Shaping a nanobody against Rhizobium RepC

The starting design is a 113-residue nanobody modelled against RepC, a replication initiation protein from Rhizobium.

Target sequence, possibly a single domain: SLNAGDLGTACPDAMEFIGDVRSDRDLIMGVSRMRGAFGVSASGWEEATREIGALCASATLVYVVQMQTRPAPGSDPIKNAGGYFRAMVRLIKAGQVDLPREIFKMKTVHL

Starting nanobody: DVQLQASGGGSVQAGGSLRLSCVASQNLSDNTIVGWYRQVPGSQRERVALIYRSIVSYAGSVEGRFTISRDNAKNSIYLQMNNLKPEDSAVYYCRARGYYDYWGQGTQVTVSS

Co-folded model of the target and the binder:
Amino acid sequence: SLNAGDLGTACPDAMEFIGDVRSDRDLIMGVSRMRGAFGVSASGWEEATREIGALCASATLVYVVQMQTRPAPGSDPIKNAGGYFRAMVRLIKAGQVDLPREIFKMKTVHL
Amino acid sequence: DVQLQASGGGSVQAGGSLRLSCVASQNLSDNTIVGWYRQVPGSQRERVALIYRSIVSYAGSVEGRFTISRDNAKNSIYLQMNNLKPEDSAVYYCRARGYYDYWGQGTQVTVSS
Repeated sequence: SLNAGDLGTACPDAMEFIGDVRSDRDLIMGVSRMRGAFGVSASGWEEATREIGALCASATLVYVVQMQTRPAPGSDPIKNAGGYFRAMVRLIKAGQVDLPREIFKMKTVHL
Repeated sequence: DVQLQASGGGSVQAGGSLRLSCVASQNLSDNTIVGWYRQVPGSQRERVALIYRSIVSYAGSVEGRFTISRDNAKNSIYLQMNNLKPEDSAVYYCRARGYYDYWGQGTQVTVSS
């Protein structure tokens, strides 16, 4: 299960950048407003939302932004956030990525 | 190691303007979130304005009055503060966070009625 609280722990830099998020609805609205600056077109955003749901699409972009800004020690940052986002959406839709599990893993990296 | 040097603080009457500057000792990656925080005694530092690539994010209390900008050629981050209020009085800190988390030493802003 995904929620803004877990994202705040796992993705603190991305979530702080988005601002005051008190609910899943705030998260969706905040991320939707900023998606274009991360290279995610309006049509790409609409497709992602349709394919994996608005909350999951929002959490995915937050995850990608966090990994781009502060990757795990020893890893390279993501150079193309929009492309990475689209790839992640495809993998989540296909059941090949368990986003809640990836978010949980990141909570332990930042603790 | 990156050093951040903040400047531009001072005393001003309400309604006035100030421009804060923060100079980094080295180039900062485009993937670095940079920005300004402020702190009054007895409180935690609070976000004021952040910039990441071309995207800016402001605290609600300063939106419309403050403008953050970045000049990569000069390794500098700026905060233009207009229509200042007494509530804006604080020590302002610049921050650059990416792989490492760097903070400037702060610059005092005092806004009198």

Every structure and effect on binding here is computed, not measured. Numbering is sequential along each chain, with no antibody scheme.

The nanobody sits on a mostly helical surface. Its CDR2 residues L50, Y52, I55 and S57 gather around a hydrophobic patch formed by target F17, A37 and F38. In CDR3, R97 forms salt bridges with target D13 and E16, and R95 also pairs with E16, which framework Y37 and R47 contact too. In CDR1, N31 rests on target Q68, and I33 on target D13 and T69. Each step substitutes nanobody residues in the running best, beginning with this design.

1. What is the binding verdict on R97Y with G98A? Unfavorable: predicted binding is weaker. Tyrosine removes the positive charge that pairs with target D13 and E16, while alanine replaces a glycine that only grazes target T69 and R70. The lost charge is a plausible cause, but the variant cannot be placed reliably. The starting design stays.

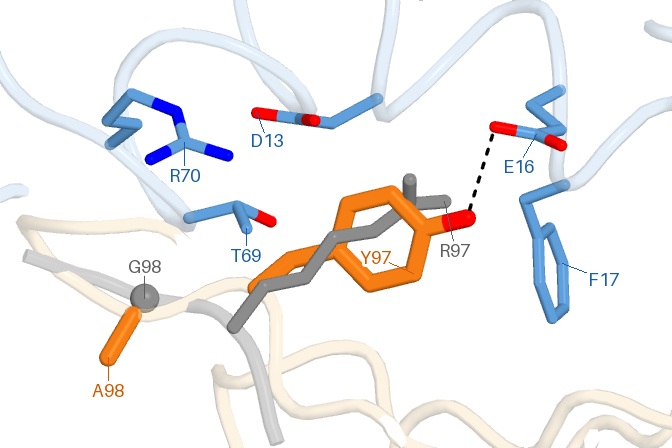
R97Y and G98A near target D13, E16, F17 and R70, with old side chains gray, new ones orange and target residues blue. Throughout, dashed lines are the polar contacts of just the one model drawn; the discussion ignores those that don't recur across predictions.

2. If only improvements are worth keeping, do I33L, Y52L and Y100G qualify? They do; predicted binding rises sharply. L33 keeps target D13 and trades T69 for F17. L52 holds target F17 and F38 but gives up T69 and the hydrogen bond to Q68. Binder R53 now bonds to Q68 and leans on F38, and binder Y99 reaches target P71. Position 100 has no lasting contact either way. The leucines may fit better around F17, though no substitution can be credited alone. All three carry forward.

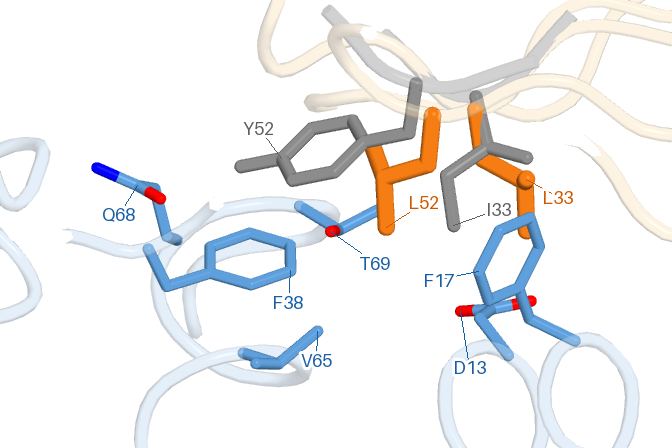
Y52L and I33L with target D13, F17, F38, Q68 and T69.

3. Is the R53K, I55L, R95E variant a stronger binder than the running best? Yes, it is predicted to be stronger. K53 stays on target F38 without arginine's hydrogen bonds to A37 and Q68, and L55 adds F38 to its contacts with target F17, M34 and A37. Position 95 and binder Y37 release target E16, but binder R47 takes over the salt bridge, and binder S57 shifts its hydrogen bond from the F17 backbone to that of E16. Fuller hydrophobic coverage and this rearrangement may both help. This becomes the running best.

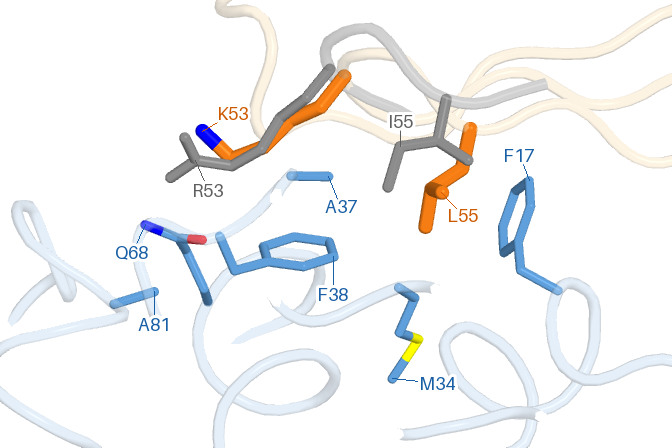
I55L and R53K with target F17, M34, A37, F38 and Q68.

4. How does binding fare with L33Y, S57R and G98L? Badly: it is predicted to be far weaker. Y33 adds packing and a hydrogen bond to target E16, but R57 loses serine's bond to the E16 backbone, and position 98 still only brushes target R70. The larger side chains may crowd the site despite the new bond. The set is dropped.

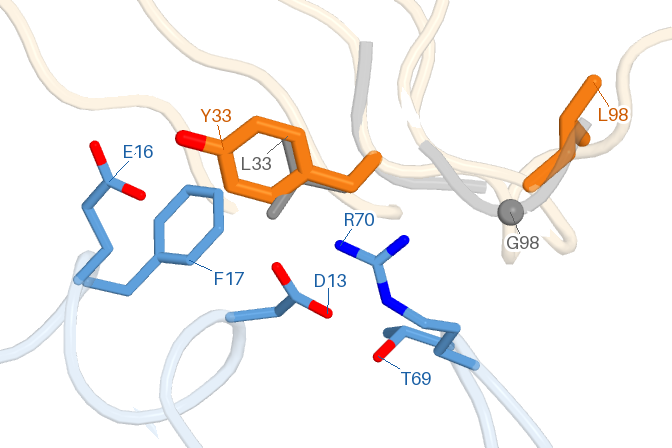
L33Y and G98L with target D13, E16, F17 and R70.

5. Do L50K, L55F and G98Y earn a place as an improvement? They don't; modelled binding falls steeply. K50 only skims target E16 and F17, where leucine sat snugly. F55 loses target F38 despite its size, Y98 finds no stable partner, and binder S57 loses its backbone bond. Poorer packing across CDR2 is a likely explanation.

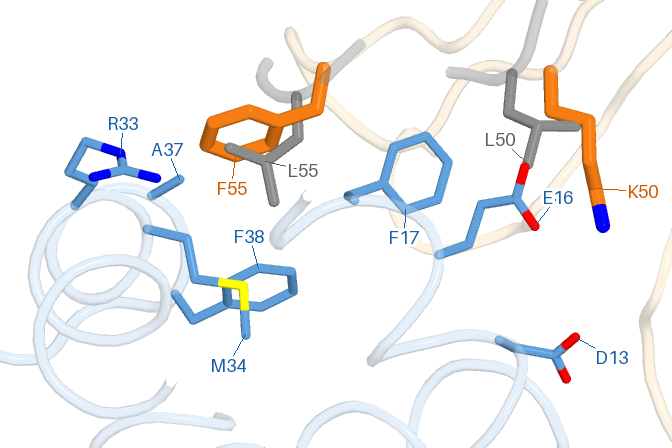
L55F and L50K with target E16, F17, M34, A37 and F38.

6. Does the L33M, R97N variant bind more strongly than the running best? No, it is predicted to be much weaker. M33 touches target D13 and F17 just as leucine does. N97 hydrogen-bonds to target D13 and R70 and removes a positive charge close to R70, but forfeits the salt bridges to D13 and E16. Neutral hydrogen bonds seem a poor exchange for charge pairing here, though methionine may share the blame.

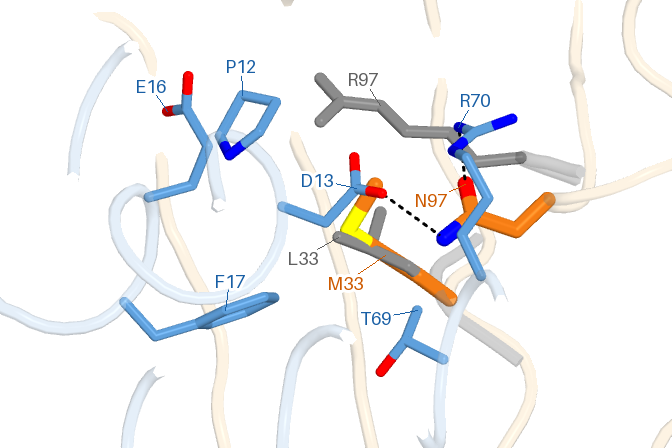
R97N and L33M with target D13, E16, F17 and R70.

7. What is the verdict on T32S, L33D and R97Y? Strongly unfavorable: predicted binding is far weaker, and no dependable pose emerges. T32 hardly meets target T69, so suspicion falls on the others. Aspartate puts a negative charge where leucine lies against target D13 and F17, just as the arginine that complements D13 and E16 disappears.

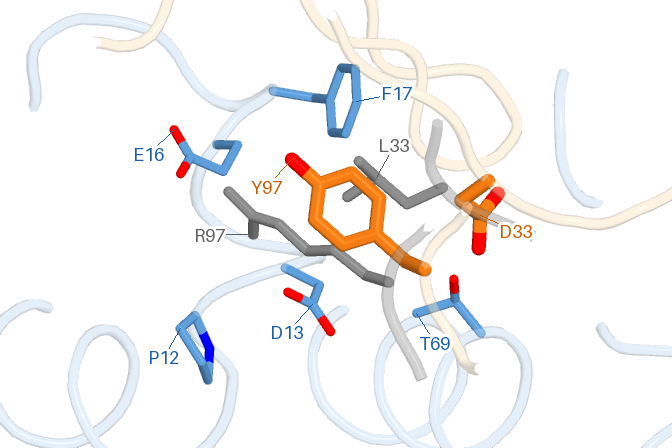
R97Y and L33D, laid onto the earlier design's pose, with target D13, E16 and F17.

8. Do V34M, L55I and V56T qualify as a gain? They don't; computed binding drops a long way. Position 34 stays off the target, I55 touches the same hydrophobic residues as leucine, and position 56 still grazes target F17. Binder S57 loses its bond to the target E16 backbone, but otherwise the contacts do little to explain so large a loss.

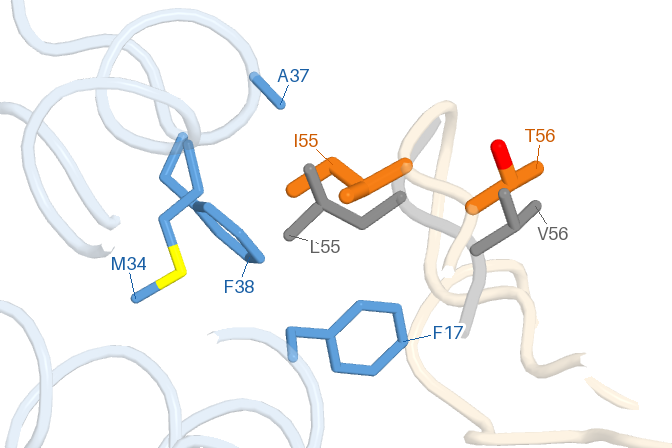
L55I and V56T with target F17, M34, A37 and F38.

9. Is the L55N, S57T, G98K variant stronger than the running best? No, it is modelled as weaker. N55 keeps target F17 and M34 but loses A37 and F38, as might be expected of a polar amide on a hydrophobic patch. T57 retains a hydroxyl yet misses the bond to the target E16 backbone. K98 remains at the fringe of target R70.

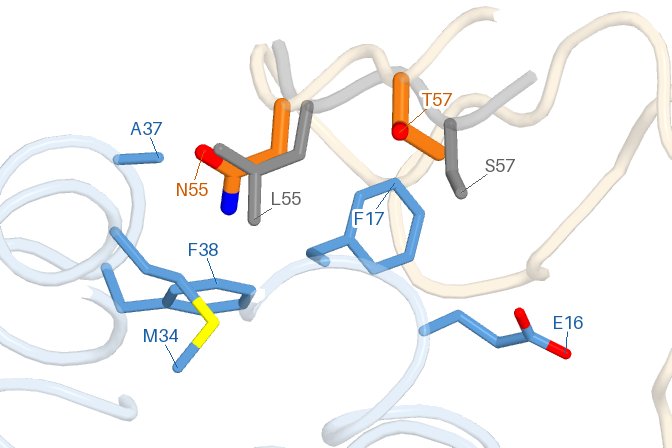
L55N and S57T with target E16, F17, M34, A37 and F38.

10. Where does binding land with N31W, I51V and G98D? About where it was: no real change is predicted. W31 spreads over target F38, V65, Q68 and A81, but the backbone hydrogen bond to target T69 goes, so gain and loss may cancel. V51 and D98 make only glancing contact. The running best is kept.

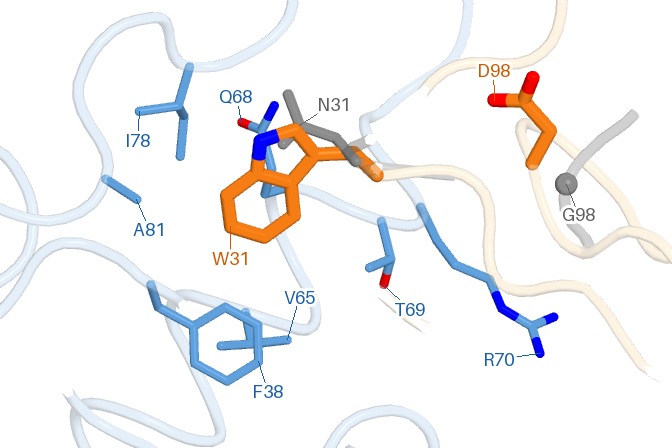
N31W and G98D with target F38, V65, Q68, T69, R70 and A81.

11. Do T32I, L52P and G98R make the cut? They don't; predicted binding falls heavily, and the model cannot settle on a placement. Positions 32 and 98 are marginal beforehand, whereas L52 lies against target F17, F38 and T69. Proline could remove that packing and distort CDR2, although its effect is not isolated.

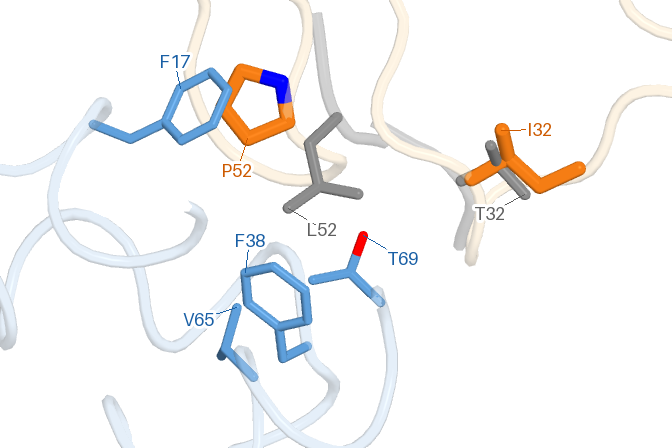
L52P and T32I, laid onto the earlier design's pose, with target F17, F38, V65 and T69.

12. Does the L33H, L50H, L55R variant outbind the running best? No, it is expected to be far weaker, and its pose is uncertain. Each replaced leucine touches target F17, and L55 also covers target M34, A37 and F38. Polar or charged side chains are probably costly to bury against this surface.

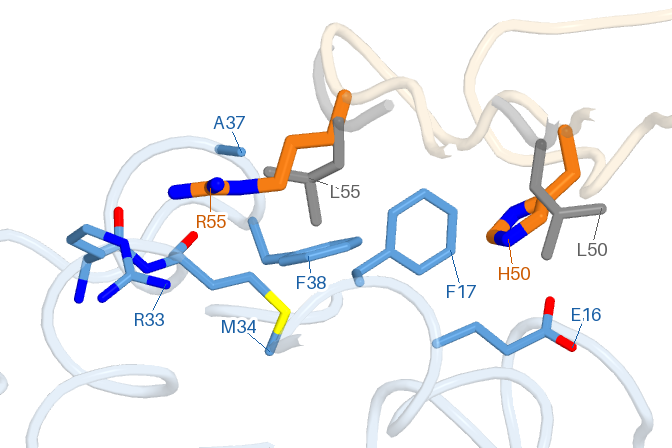
L55R and L50H with target E16, F17, M34, A37 and F38.

13. What is the verdict on N31D with S54G? Unfavorable: computed binding weakens. D31 stays on target Q68 and hydrogen-bonds to it, but the backbone bond to target T69 is lost. G54 gives up a faint contact with target A37. The added charge or a more flexible loop could be responsible; the contacts do not decide it.

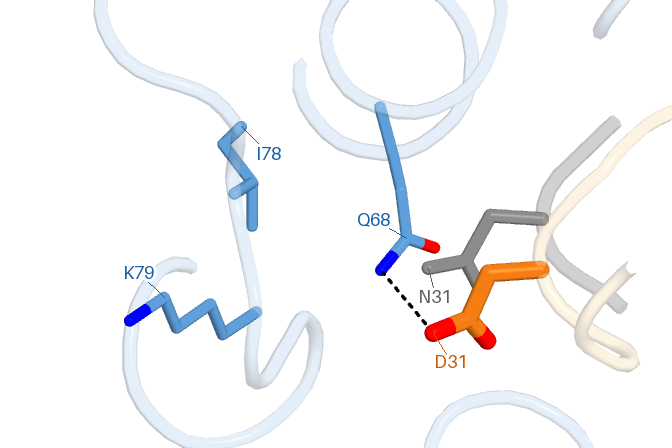
N31D with target Q68, I78 and K79.

14. Do I51W and L52S count as an improvement? They don't; predicted binding goes far down, with no trustworthy pose. Serine is probably too small and polar to replace leucine against target F17 and F38. I51 scarcely reaches the target, so a bulky tryptophan there may instead disturb the nanobody's own packing.

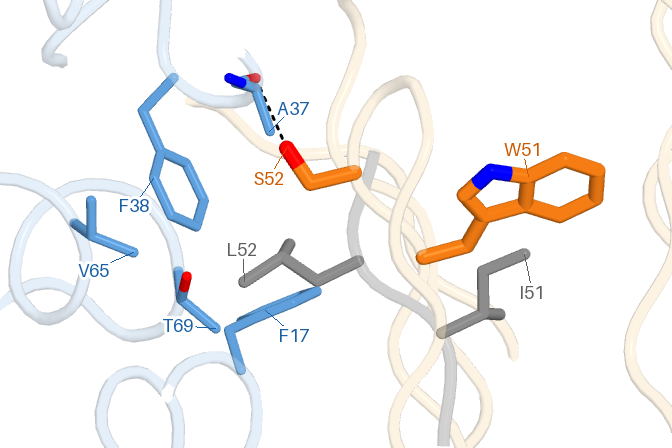
L52S and I51W with target F17, A37, F38 and T69.

15. Is the K53Q, L55I, E95R variant a stronger binder than the running best? No, it is predicted to be far weaker. Q53 still meets target F38, but I55 loses it. R95 and binder Y37 reclaim target E16, while binder R47 loses its salt bridge and binder S57 returns to the target F17 backbone. This largely undoes step 3, suggesting that a salt bridge from position 95 does not ensure a better interface.

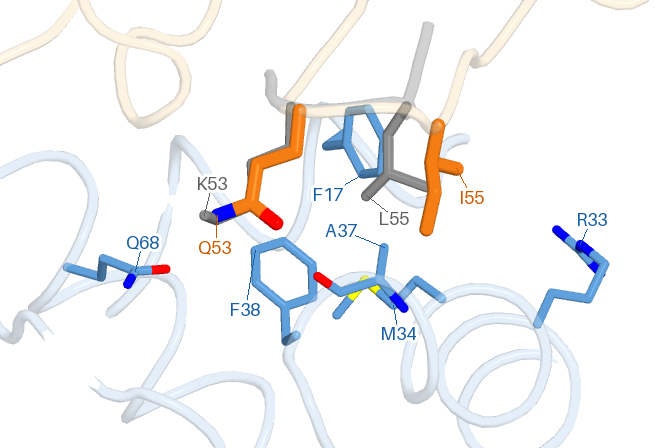
L55I and K53Q with target F17, M34, A37, F38 and Q68.

16. How does binding fare with L50I, K53Y and L55K? Very poorly: modelled binding is much weaker, and the new contacts cannot be read with confidence. Beforehand, L50 lies on target E16 and F17, K53 on F38, and L55 across the hydrophobic patch. A charge at 55 is a reasonable suspect, echoing step 12, but neither step tests it alone.

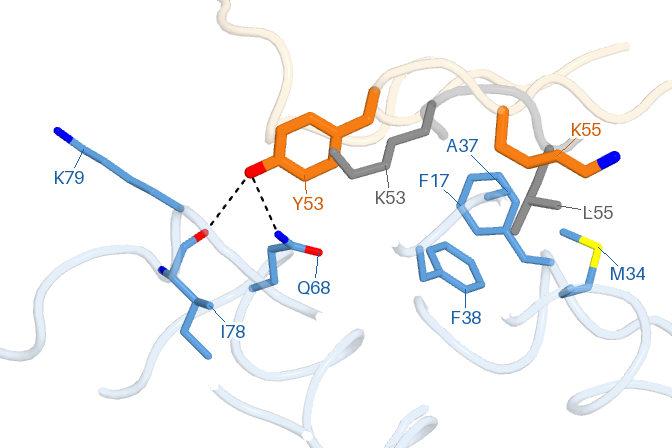
L55K and K53Y with target F17, M34, A37, F38 and Q68.

17. Do L50T and V56P qualify as a gain? They do; predicted binding goes up. T50 gives up target F17 but stays against E16 and hydrogen-bonds to it, while binder R47 loses its salt bridge there. P56, like valine, only brushes target F17, and binder Y99 gains target P73. A small hydroxyl side chain may suit the carboxylate, and proline may steady the backbone. Both substitutions enter the running best.

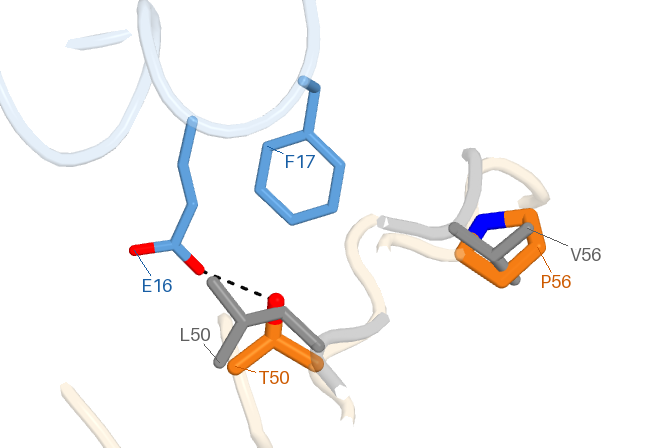
L50T and V56P with target E16 and F17.

18. Is the L33S, L52M, P56Y variant stronger than the running best? No, it is computed to be far weaker. S33 loses leucine's packing against target D13, F17 and T69. M52 keeps target F17 and F38 and adds T69, while Y56 remains peripheral. Binder R47 regains its salt bridge, but binder N31 loses its bond to target Q68, and binder Y99 leaves target P71 and A72. A gap at 33 and a shifted fit may both contribute.

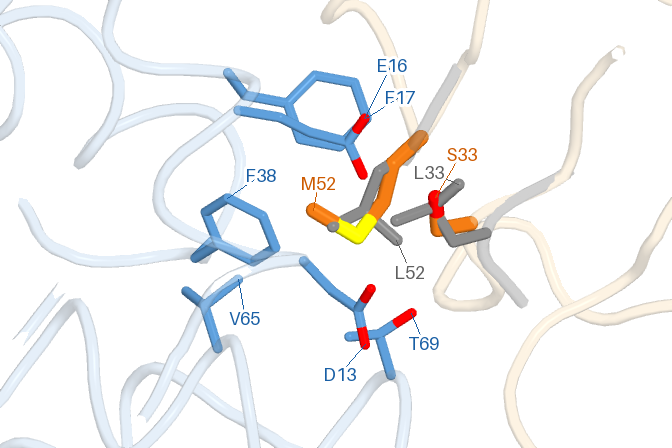
L52M and L33S with target D13, E16, F17, F38 and T69.

The best design overall comes from step 17 and carries I33L, L50T, Y52L, R53K, I55L, V56P, R95E and Y100G. Its interface is modelled with confidence, and it is predicted to bind far more strongly than the start.

Final nanobody: DVQLQASGGGSVQAGGSLRLSCVASQNLSDNTLVGWYRQVPGSQRERVATILKSLPSYAGSVEGRFTISRDNAKNSIYLQMNNLKPEDSAVYYCEARGYGDYWGQGTQVTVSS

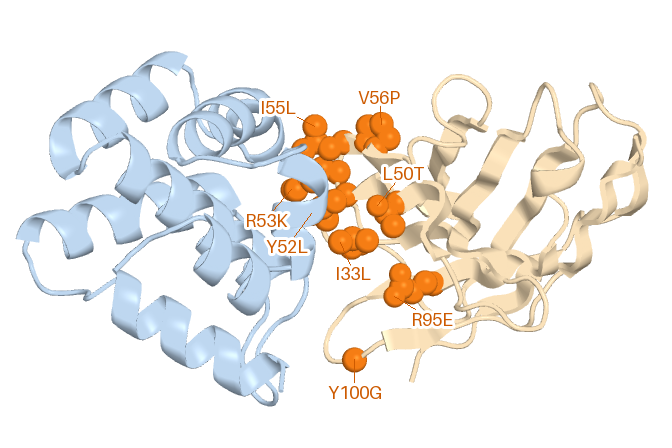
The whole final complex, with the target pale blue, the binder pale orange and side chains that differ from the start as orange spheres.

The predictions favor leucines at binder positions 33, 52 and 55, together covering target F17, M34, A37 and F38, with K53 alongside F38. At the acidic patch they favor arginine at 97, bridging target D13 and E16, and small hydroxyl residues: T50 for the E16 side chain and S57 for its backbone. Around the rim, binder N31 bonds to target Q68, binder Y99 lies along target P71 to P73 and bonds to the S75 backbone, and binder D101 pairs with target R70.

Because the substitutions come in groups, each preference is an inference. With that caution, the predictions disfavor removing the charge at 97, placing polar or charged residues at 33, 52 or 55, and enlarging S57. Even variants with isoleucine or phenylalanine at 55 fare worse, so this target appears to want a particular side-chain shape as well as hydrophobicity.